Recognition of a DUF3617 family protein by a designed nanobody

The target was a DUF3617 family protein from Sphingomonadales, possibly a single domain of it, and the binder was a nanobody of 114 residues. All complexes were modelled and all binding outcomes predicted from them, so neither was measured.

Target sequence: MKFSHITLAGICALSAASGAYAIAQGGDLSLLESVERGMWHLRAVGGGPSGAPVNQICVNDPAKLVQIQHGAAACEHYVVRSSATAVTVSYSCKGQGQGLTTIRKESPRLIHIQSQGIRNNAPFSFSVEGRRMSAC

Starting design: DVQLQESGGGLVQAGGSLRLSCAASGSVSSFDYMGWWRQAPGKEREFVARISRGGSTKLADSVKGRFTISIDSAENTLALQMNRLKPEDTAVYYCFANWVVDYWGQGTQVTVSS

Modelled complex:
Amino acid sequence: MKFSHITLAGICALSAASGAYAIAQGGDLSLLESVERGMWHLRAVGGGPSGAPVNQICVNDPAKLVQIQHGAAACEHYVVRSSATAVTVSYSCKGQGQGLTTIRKESPRLIHIQSQGIRNNAPFSFSVEGRRMSAC
Amino acid sequence: DVQLQESGGGLVQAGGSLRLSCAASGSVSSFDYMGWWRQAPGKEREFVARISRGGSTKLADSVKGRFTISIDSAENTLALQMNRLKPEDTAVYYCFANWVVDYWGQGTQVTVSS
């Protein structure tokens, strides 16, 4: 008589297991949804090369900030870690290289990007502060 | 904003030598790497050579042993020394540099007559 109550309650509790699969697939890129689109100035920080130029990029899709070296290429993203203020993404652009990027958001208009990887069989590594300046 | 300006192109006889230079508006040491690509008429742009900030180089197989890439820090320039030139080396040669994004020069014509 006790077995019928246990089986139904046990099965219904398995619906909570759906939330655990978000961890198995990594986190998400929701942090980047609040990053503003527009013209961004990127500046070397944290021991970047002396006299490094200020880069300008037009950001239309903030998720592409994880793959600046590969631009608009179709790349696969895997979120390694995410938090309220930072995301780390491993990305791969079949035949064009791969990278590991950490973005820390201080505000919708102020971020830090650290990225390293391979593009066209050449290594790259940079750490930049990004500031949104205007529309594109 | 980064600007790259090539110089040293021209007409040369087969077997001759030519030295290309690329001046950068920022320090050449600011880039992860700099290099050269070329484009012959009616063909796709192809890799020629690159040099990384640490000094390591890579050259295309078609130019190994004939071309040398270097950075002159005192003059703030990238150079390509081209020896034993062949008619198939005829192309527009583009300087490029990479830091976060790519930068390209306008190109300089190299013509090798037979």

Residues are numbered sequentially along each chain, not by an antibody scheme, and belong to the binder unless assigned to the target.

The starting design met the target with all three complementarity-determining regions (CDRs). In CDR3, Trp99 lay against target Ala44, Asn55 and Phe126 on the strands and Pro49, Ala52 and Pro53 in a loop. Val100 also rested on target Asn55 and Phe126. Nearby, Asn98 and the Val100 backbone hydrogen-bonded to target Gln69, Tyr103 bonded to target Asn55, and Asp102 formed a salt bridge with target Arg119.

Asp32 and Tyr33 of CDR1 and Arg50 of CDR2 lay along the target segment from Asn121 to Ser125, while Val2, Ser30 and Arg53 touched the target loop from Pro49 to Pro53. Each mutant was made from, and compared with, the best design so far, called the reference.

Mutant 1. Ser27Gly, Arg50Gln and Asn98Lys together were predicted to be highly unfavorable for binding. In the reference, Ser27 only grazed the target, whereas Arg50 bonded to the backbone of target Asn121 and Asn98 to target Gln69. The mutant could not be placed reliably, so its contacts were unknown. Lysine may have brought an unwelcome positive charge near target Arg119, and the shorter Gln50 may have missed its partner. The starting design remained the reference.

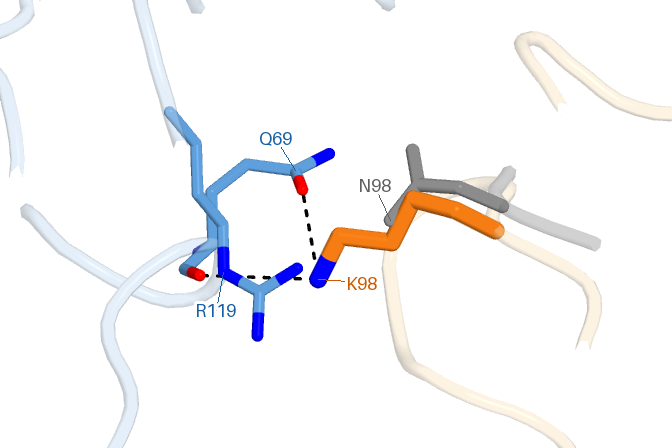
Asn98Lys beside target Gln69 and Arg119, with the old side chain in gray, the new one in orange and target residues in blue. Throughout, dashed lines are the polar contacts of just the one model drawn; only those that persist from model to model count as bonds in the text.

Mutant 2. With Phe31Val, Asp32Gly and Asp102Asn, interaction with the target was expected to be strongly disfavored. No dependable complex emerged. Phe31 had made little contact, but Asp32 had rested on target Phe124 and bonded to the backbone of target Ser125. Glycine removed that side chain and may have loosened CDR1, while neutral Asn102 could not preserve the salt bridge to target Arg119. Any of these changes could have contributed, and none was kept.

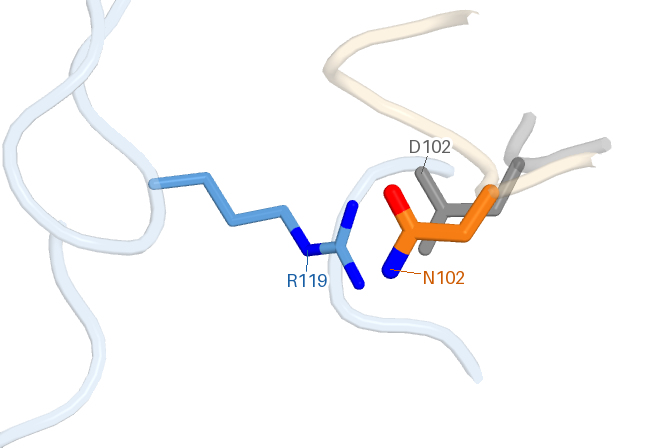
Asp102Asn near target Arg119, with the mutant superimposed on the reference pose.

Mutant 3. The prediction for Arg53Lys, Asn98Glu and Trp99Phe was that binding deteriorated sharply. Arg53 had leaned on target Pro49, Asn98 had bonded to target Gln69, and Trp99 had spanned the target's loop and strands. The mutant's position was uncertain, but a phenyl ring would cover less surface than the indole, and glutamate would alter both length and charge at a hydrogen-bonding site. The mutant was set aside.

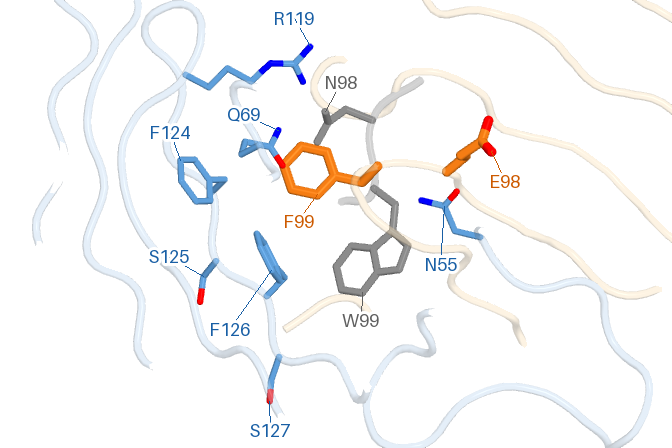
Trp99Phe and Asn98Glu among target residues including Asn55, Gln69, Arg119 and Phe126.

Mutant 4. Versus the reference, the Ser27Asn and Ser30Ala mutant was predicted to be the stronger binder. Both positions lay in CDR1. Asn27 brushed target Ser50 and Gly51, and Ala30 sat against target Ala52, each much as its serine had done. Alanine may have been a better match for that small nonpolar neighbor, but the contacts did not explain the gain or apportion it. Both mutations were carried forward.

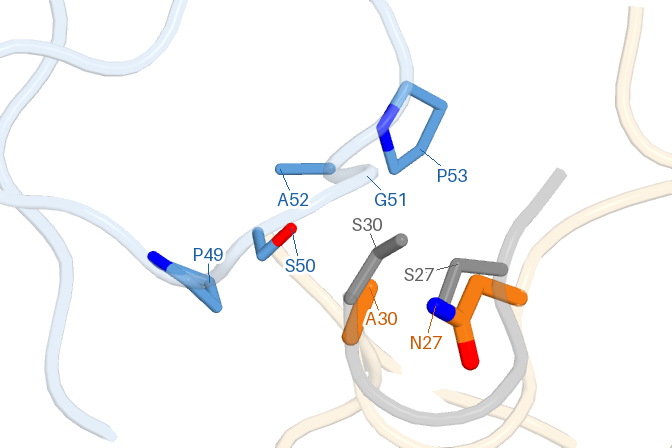
Ser30Ala and Ser27Asn along the target loop from Pro49 to Pro53.

Mutant 5. According to the model, Asp32Asn likely enhanced binding. Like the aspartate, Asn32 lay against target Phe124 and bonded to the backbone of target Ser125. Elsewhere, Arg50 gained a hydrogen bond to the backbone of target Asn120, and the Trp99 backbone gained one to target Gln69. Packing was lost between Arg53 and target Pro49 and between Val100 and target Asn55. A neutral amide is easier to strip of water than a carboxylate, which plausibly helped beside an aromatic ring. This mutant became the reference.

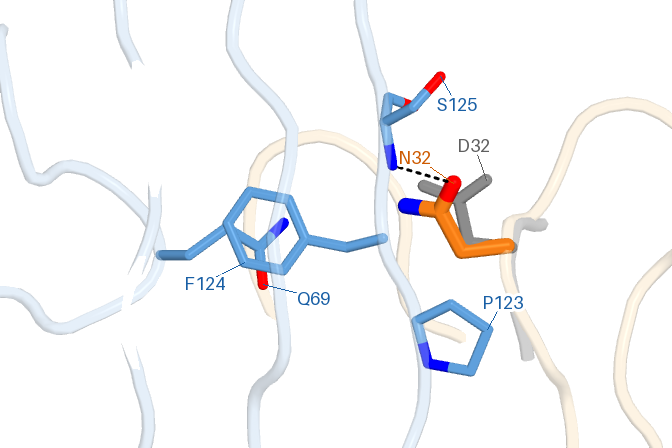
Asp32Asn with target Gln69, Pro123, Phe124 and Ser125.

Mutant 6. As modelled, the Asn98Gln mutant engaged the target far less strongly than the reference did. Glutamine still hydrogen-bonded to target Gln69, so the contacts offered no explanation. Since the two amides differ by one methylene group, the longer chain may have reached the same partner only at some cost in strain or crowding within CDR3. Asn98 was retained.

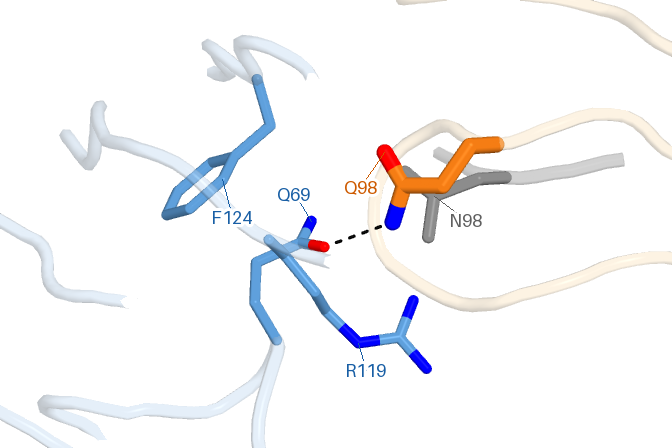
Asn98Gln with target Gln69, Arg119 and Phe124.

Mutant 7. Asn98Gln combined with Val101Ile was computed to be unfavorable for binding. Gln98 again kept the bond to target Gln69. Val101 had only skimmed target Asn55, Ile68 and Gln69, whereas the larger isoleucine settled against target Ile57. The setback was smaller than with Asn98Gln alone, suggesting that the added hydrophobic contact repaid part of the cost. The reference was unchanged.

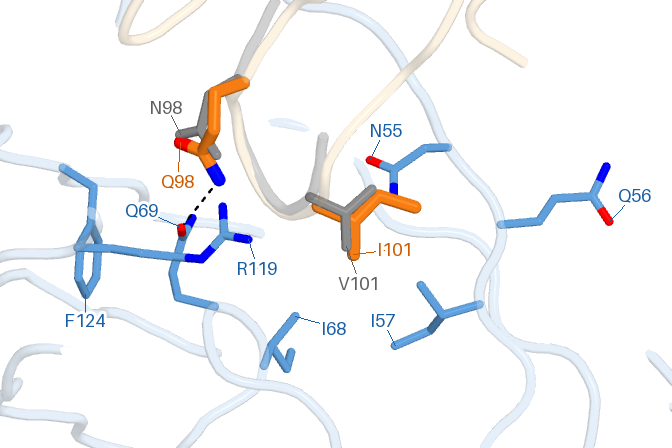
Asn98Gln and Val101Ile among target residues including Asn55, Ile57, Ile68 and Gln69.

Mutant 8. With Gly26Tyr, Arg53Glu and Asp102Ile, interaction was predicted to be heavily disfavored. Gly26 had lain lightly against target Gly51, and Arg53 against target Pro49 and Ser125. No trustworthy arrangement was found for the mutant. Isoleucine could not replace the charge that Asp102 had offered target Arg119, although the added bulk in CDR1 or the charge reversal in CDR2 may also have mattered. All three were dropped.

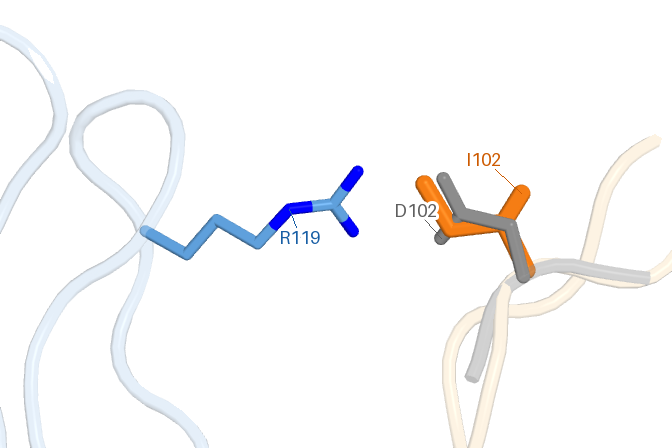
Asp102Ile near target Arg119, with the mutant overlaid on the reference pose.

Mutant 9. For Gly54Ser with Asn98Gln, predicted binding deteriorated greatly. Position 54, in CDR2, made no lasting contact with the target as either residue, and Gln98 still bonded to target Gln69. The outcome resembled that of Asn98Gln alone, so the glutamine was the probable cause and the serine brought no evident rescue. Neither was kept.

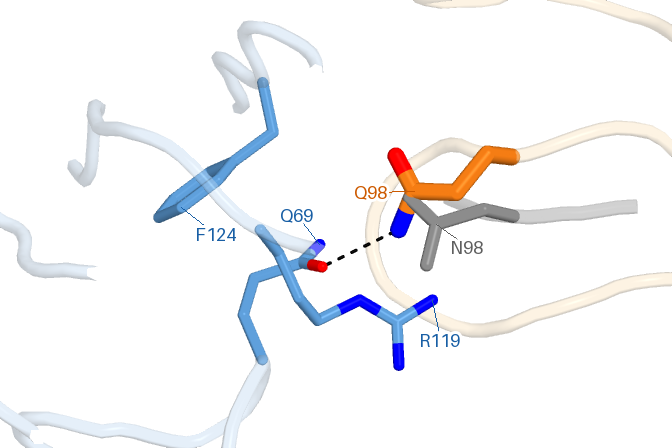
Asn98Gln in the double mutant, beside target Gln69, Arg119 and Phe124.

Mutant 10. Against the reference, the mutant bearing Tyr33Leu, Val101Ile and Tyr103Thr was expected to be the stronger binder. In place of valine's glancing contacts, Ile101 fitted against target Asn55, Ile57 and Ile68, and its backbone bonded to target Asn55. The other two positions gave up contact: Leu33 only grazed target Ala122, and Thr103 lost the tyrosine's hydrogen bond and packing with target Asn55. Elsewhere, Asp1 came to rest on target Gln56 and bonded to its backbone, Asn27 bonded to the backbone of target Ser50, and Arg50 ceased to lean on target Ala122. Better filling of the hydrophobic patch by Ile101 would agree with mutant 7, but the separate contributions were not established here. All three mutations entered the reference.

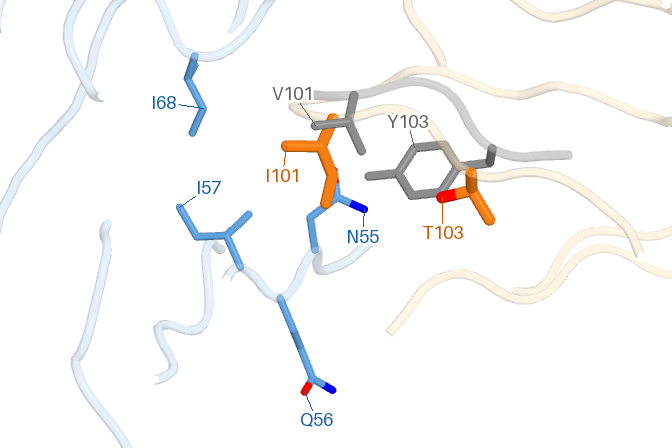
Val101Ile and Tyr103Thr with target Asn55, Gln56, Ile57 and Ile68.

Mutant 11. The model indicated that Gly26Arg with Ile101Arg likely diminished binding severely. The mutant had no well-defined placement. Arginine at 101 would have put a long, charged chain where isoleucine had met target Ile57 and Ile68, a plausible mismatch. Gly26 had scarcely touched target Gly51, but replacing it could have altered the shape of CDR1. The reference stood.

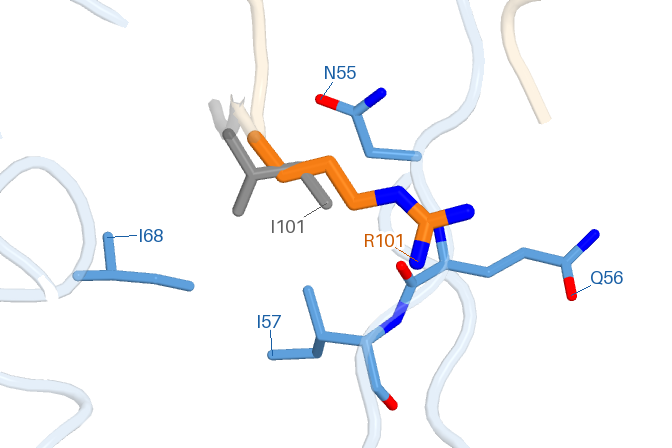
Ile101Arg superimposed on the reference pose, with target Asn55, Gln56, Ile57 and Ile68.

Mutant 12. The Arg53Gln mutant was predicted to engage the target less strongly than the reference did. By this stage Arg53 hydrogen-bonded to both the backbone and the side chain of target Ser125. Glutamine, presumably too short to reach, made no persistent contact. The bond from Asp1 to the backbone of target Gln56 also disappeared, as did Trp99's packing against target Pro49 and its bond to the backbone of target Pro53. Arg53 thus appeared to help seat the whole binder, and it was retained.

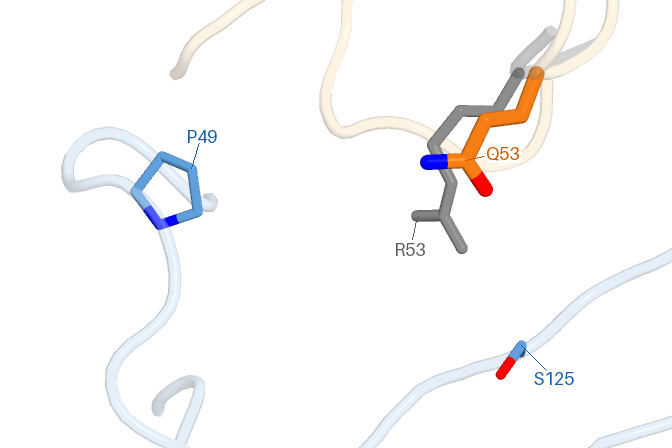
Arg53Gln with target Pro49 and Ser125.

Mutant 13. Trp99Thr was computed to be very unfavorable for binding. The tryptophan had lain against target Pro49, Ala52, Pro53, Asn55, Phe126 and Val128. It had also bonded to the backbone of target Pro53 and, through its own backbone, to target Gln69. With threonine, no reliable complex was obtained. So small a side chain probably could not cover this broad, mostly nonpolar surface, and here no other mutation shared the blame. Trp99 stayed.

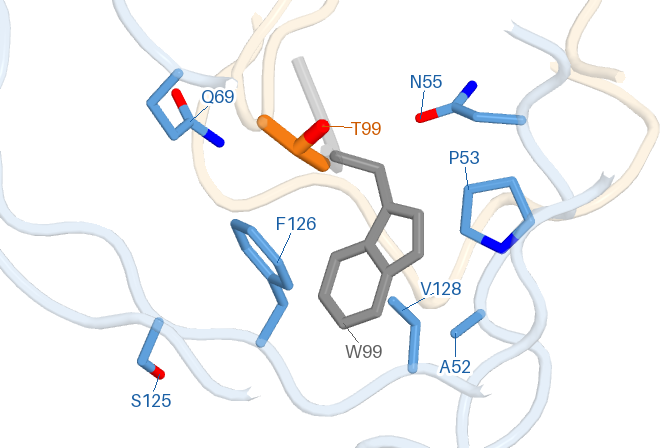
Trp99Thr overlaid on the reference pose, among target residues including Ala52, Pro53, Asn55, Phe126 and Val128.

Mutant 14. With Asn32Gln, Arg53Glu and Val100Ile, modelled interaction was strongly disfavored. Asn32 and Arg53 had both bonded to target Ser125, while Val100 had nestled among target Leu42, Asn55, Ile68 and Phe126. The new contacts could not be established. Longer side chains at 32 and 100 may have overfilled their sites, and glutamate could not donate hydrogen bonds as arginine had. None was adopted.

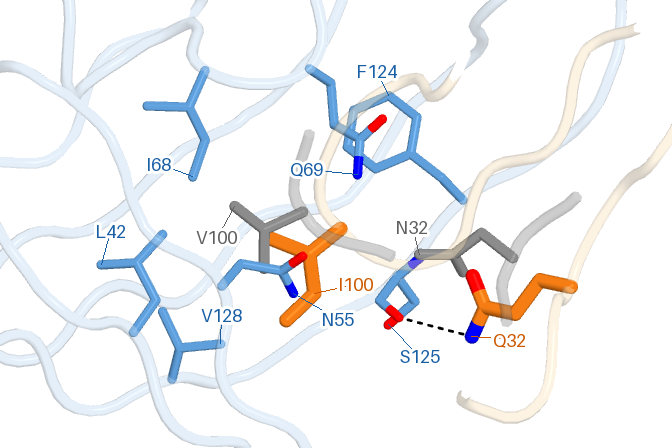
Val100Ile and Asn32Gln among target residues including Leu42, Ile68, Phe124 and Ser125.

Mutant 15. For Phe31Trp, the prediction was that binding deteriorated. Both aromatic side chains rested on target Pro53, and the differences appeared at the binder's N-terminus. Asp1 lost its hydrogen bond and packing with target Gln56, and Val2 its packing with target Pro53, although Gln3 gained a bond to the backbone of target Val54. The larger ring in CDR1 may have displaced this framework segment. Phe31 was kept.

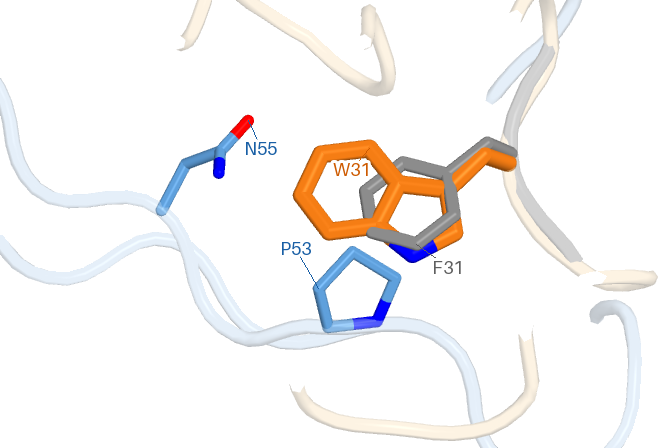
Phe31Trp with target Pro53 and Asn55.

Mutant 16. Compared with the reference, the Arg50Gly, Arg53Gln and Asn98Thr mutant was predicted to be much the weaker binder. All three original residues had made hydrogen bonds: Arg50 to the backbone of target Asn120 and Asn121, Arg53 to target Ser125, and Asn98 to target Gln69. The mutant's placement was unresolved. Arg53Gln had already been costly alone, and the larger setback suggested an added penalty from one or both of its companions. The mutant was discarded.

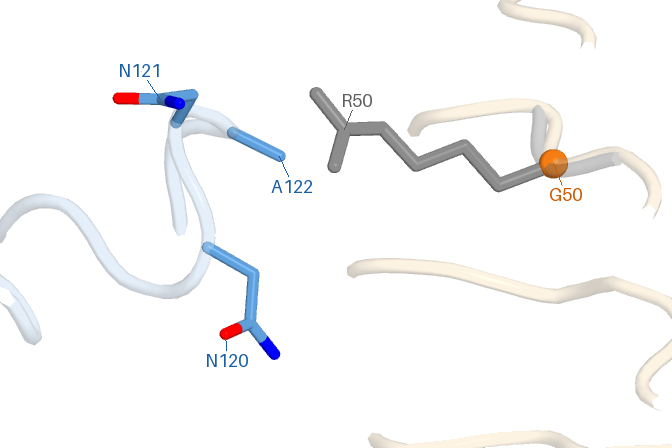
Arg50Gly superimposed on the reference pose, with target Asn120, Asn121 and Ala122.

The best design overall was mutant 10, which carried Ser27Asn, Ser30Ala, Asp32Asn, Tyr33Leu, Val101Ile and Tyr103Thr. It was predicted to bind far better than the starting design, and its interface was modelled with confidence.

Final design: DVQLQESGGGLVQAGGSLRLSCAASGNVSAFNLMGWWRQAPGKEREFVARISRGGSTKLADSVKGRFTISIDSAENTLALQMNRLKPEDTAVYYCFANWVIDTWGQGTQVTVSS

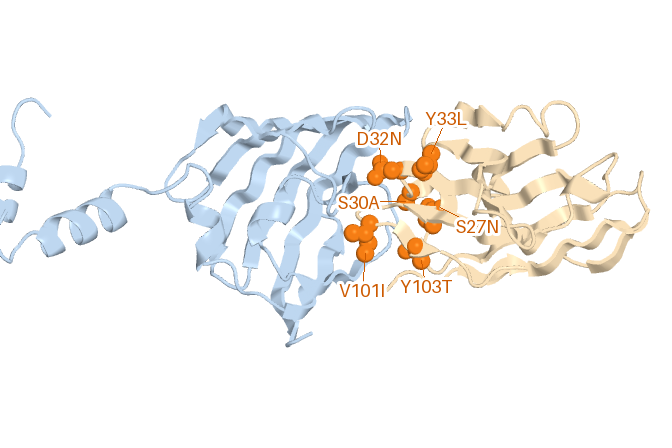
The final complex, with the target in pale blue, the binder in pale orange and the side chains that differ from the start as orange spheres.

The predictions favored a hydrophobic CDR3 core: tryptophan at 99 between the target's Pro49 to Pro53 loop and its Phe126, valine at 100 beside target Leu42, and isoleucine at 101 against target Ile57 and Ile68. Around it they favored polar groups of particular length and charge, namely asparagine at 98 for target Gln69, neutral asparagine at 32 beside target Phe124, and arginine at 53 reaching target Ser125. Asp102, paired with target Arg119, and Arg50, bonded to the target backbone, also seemed worth preserving, although they and Val100 were changed only in combination. Along the target loop, the preferred residues were Phe31 and the pair Asn27 and Ala30.

The changes to avoid, on these predictions, were shrinking Trp99, lengthening Asn98, shortening Arg53 and enlarging Phe31, and, less certainly, introducing a charge at 101 or removing the one at 102.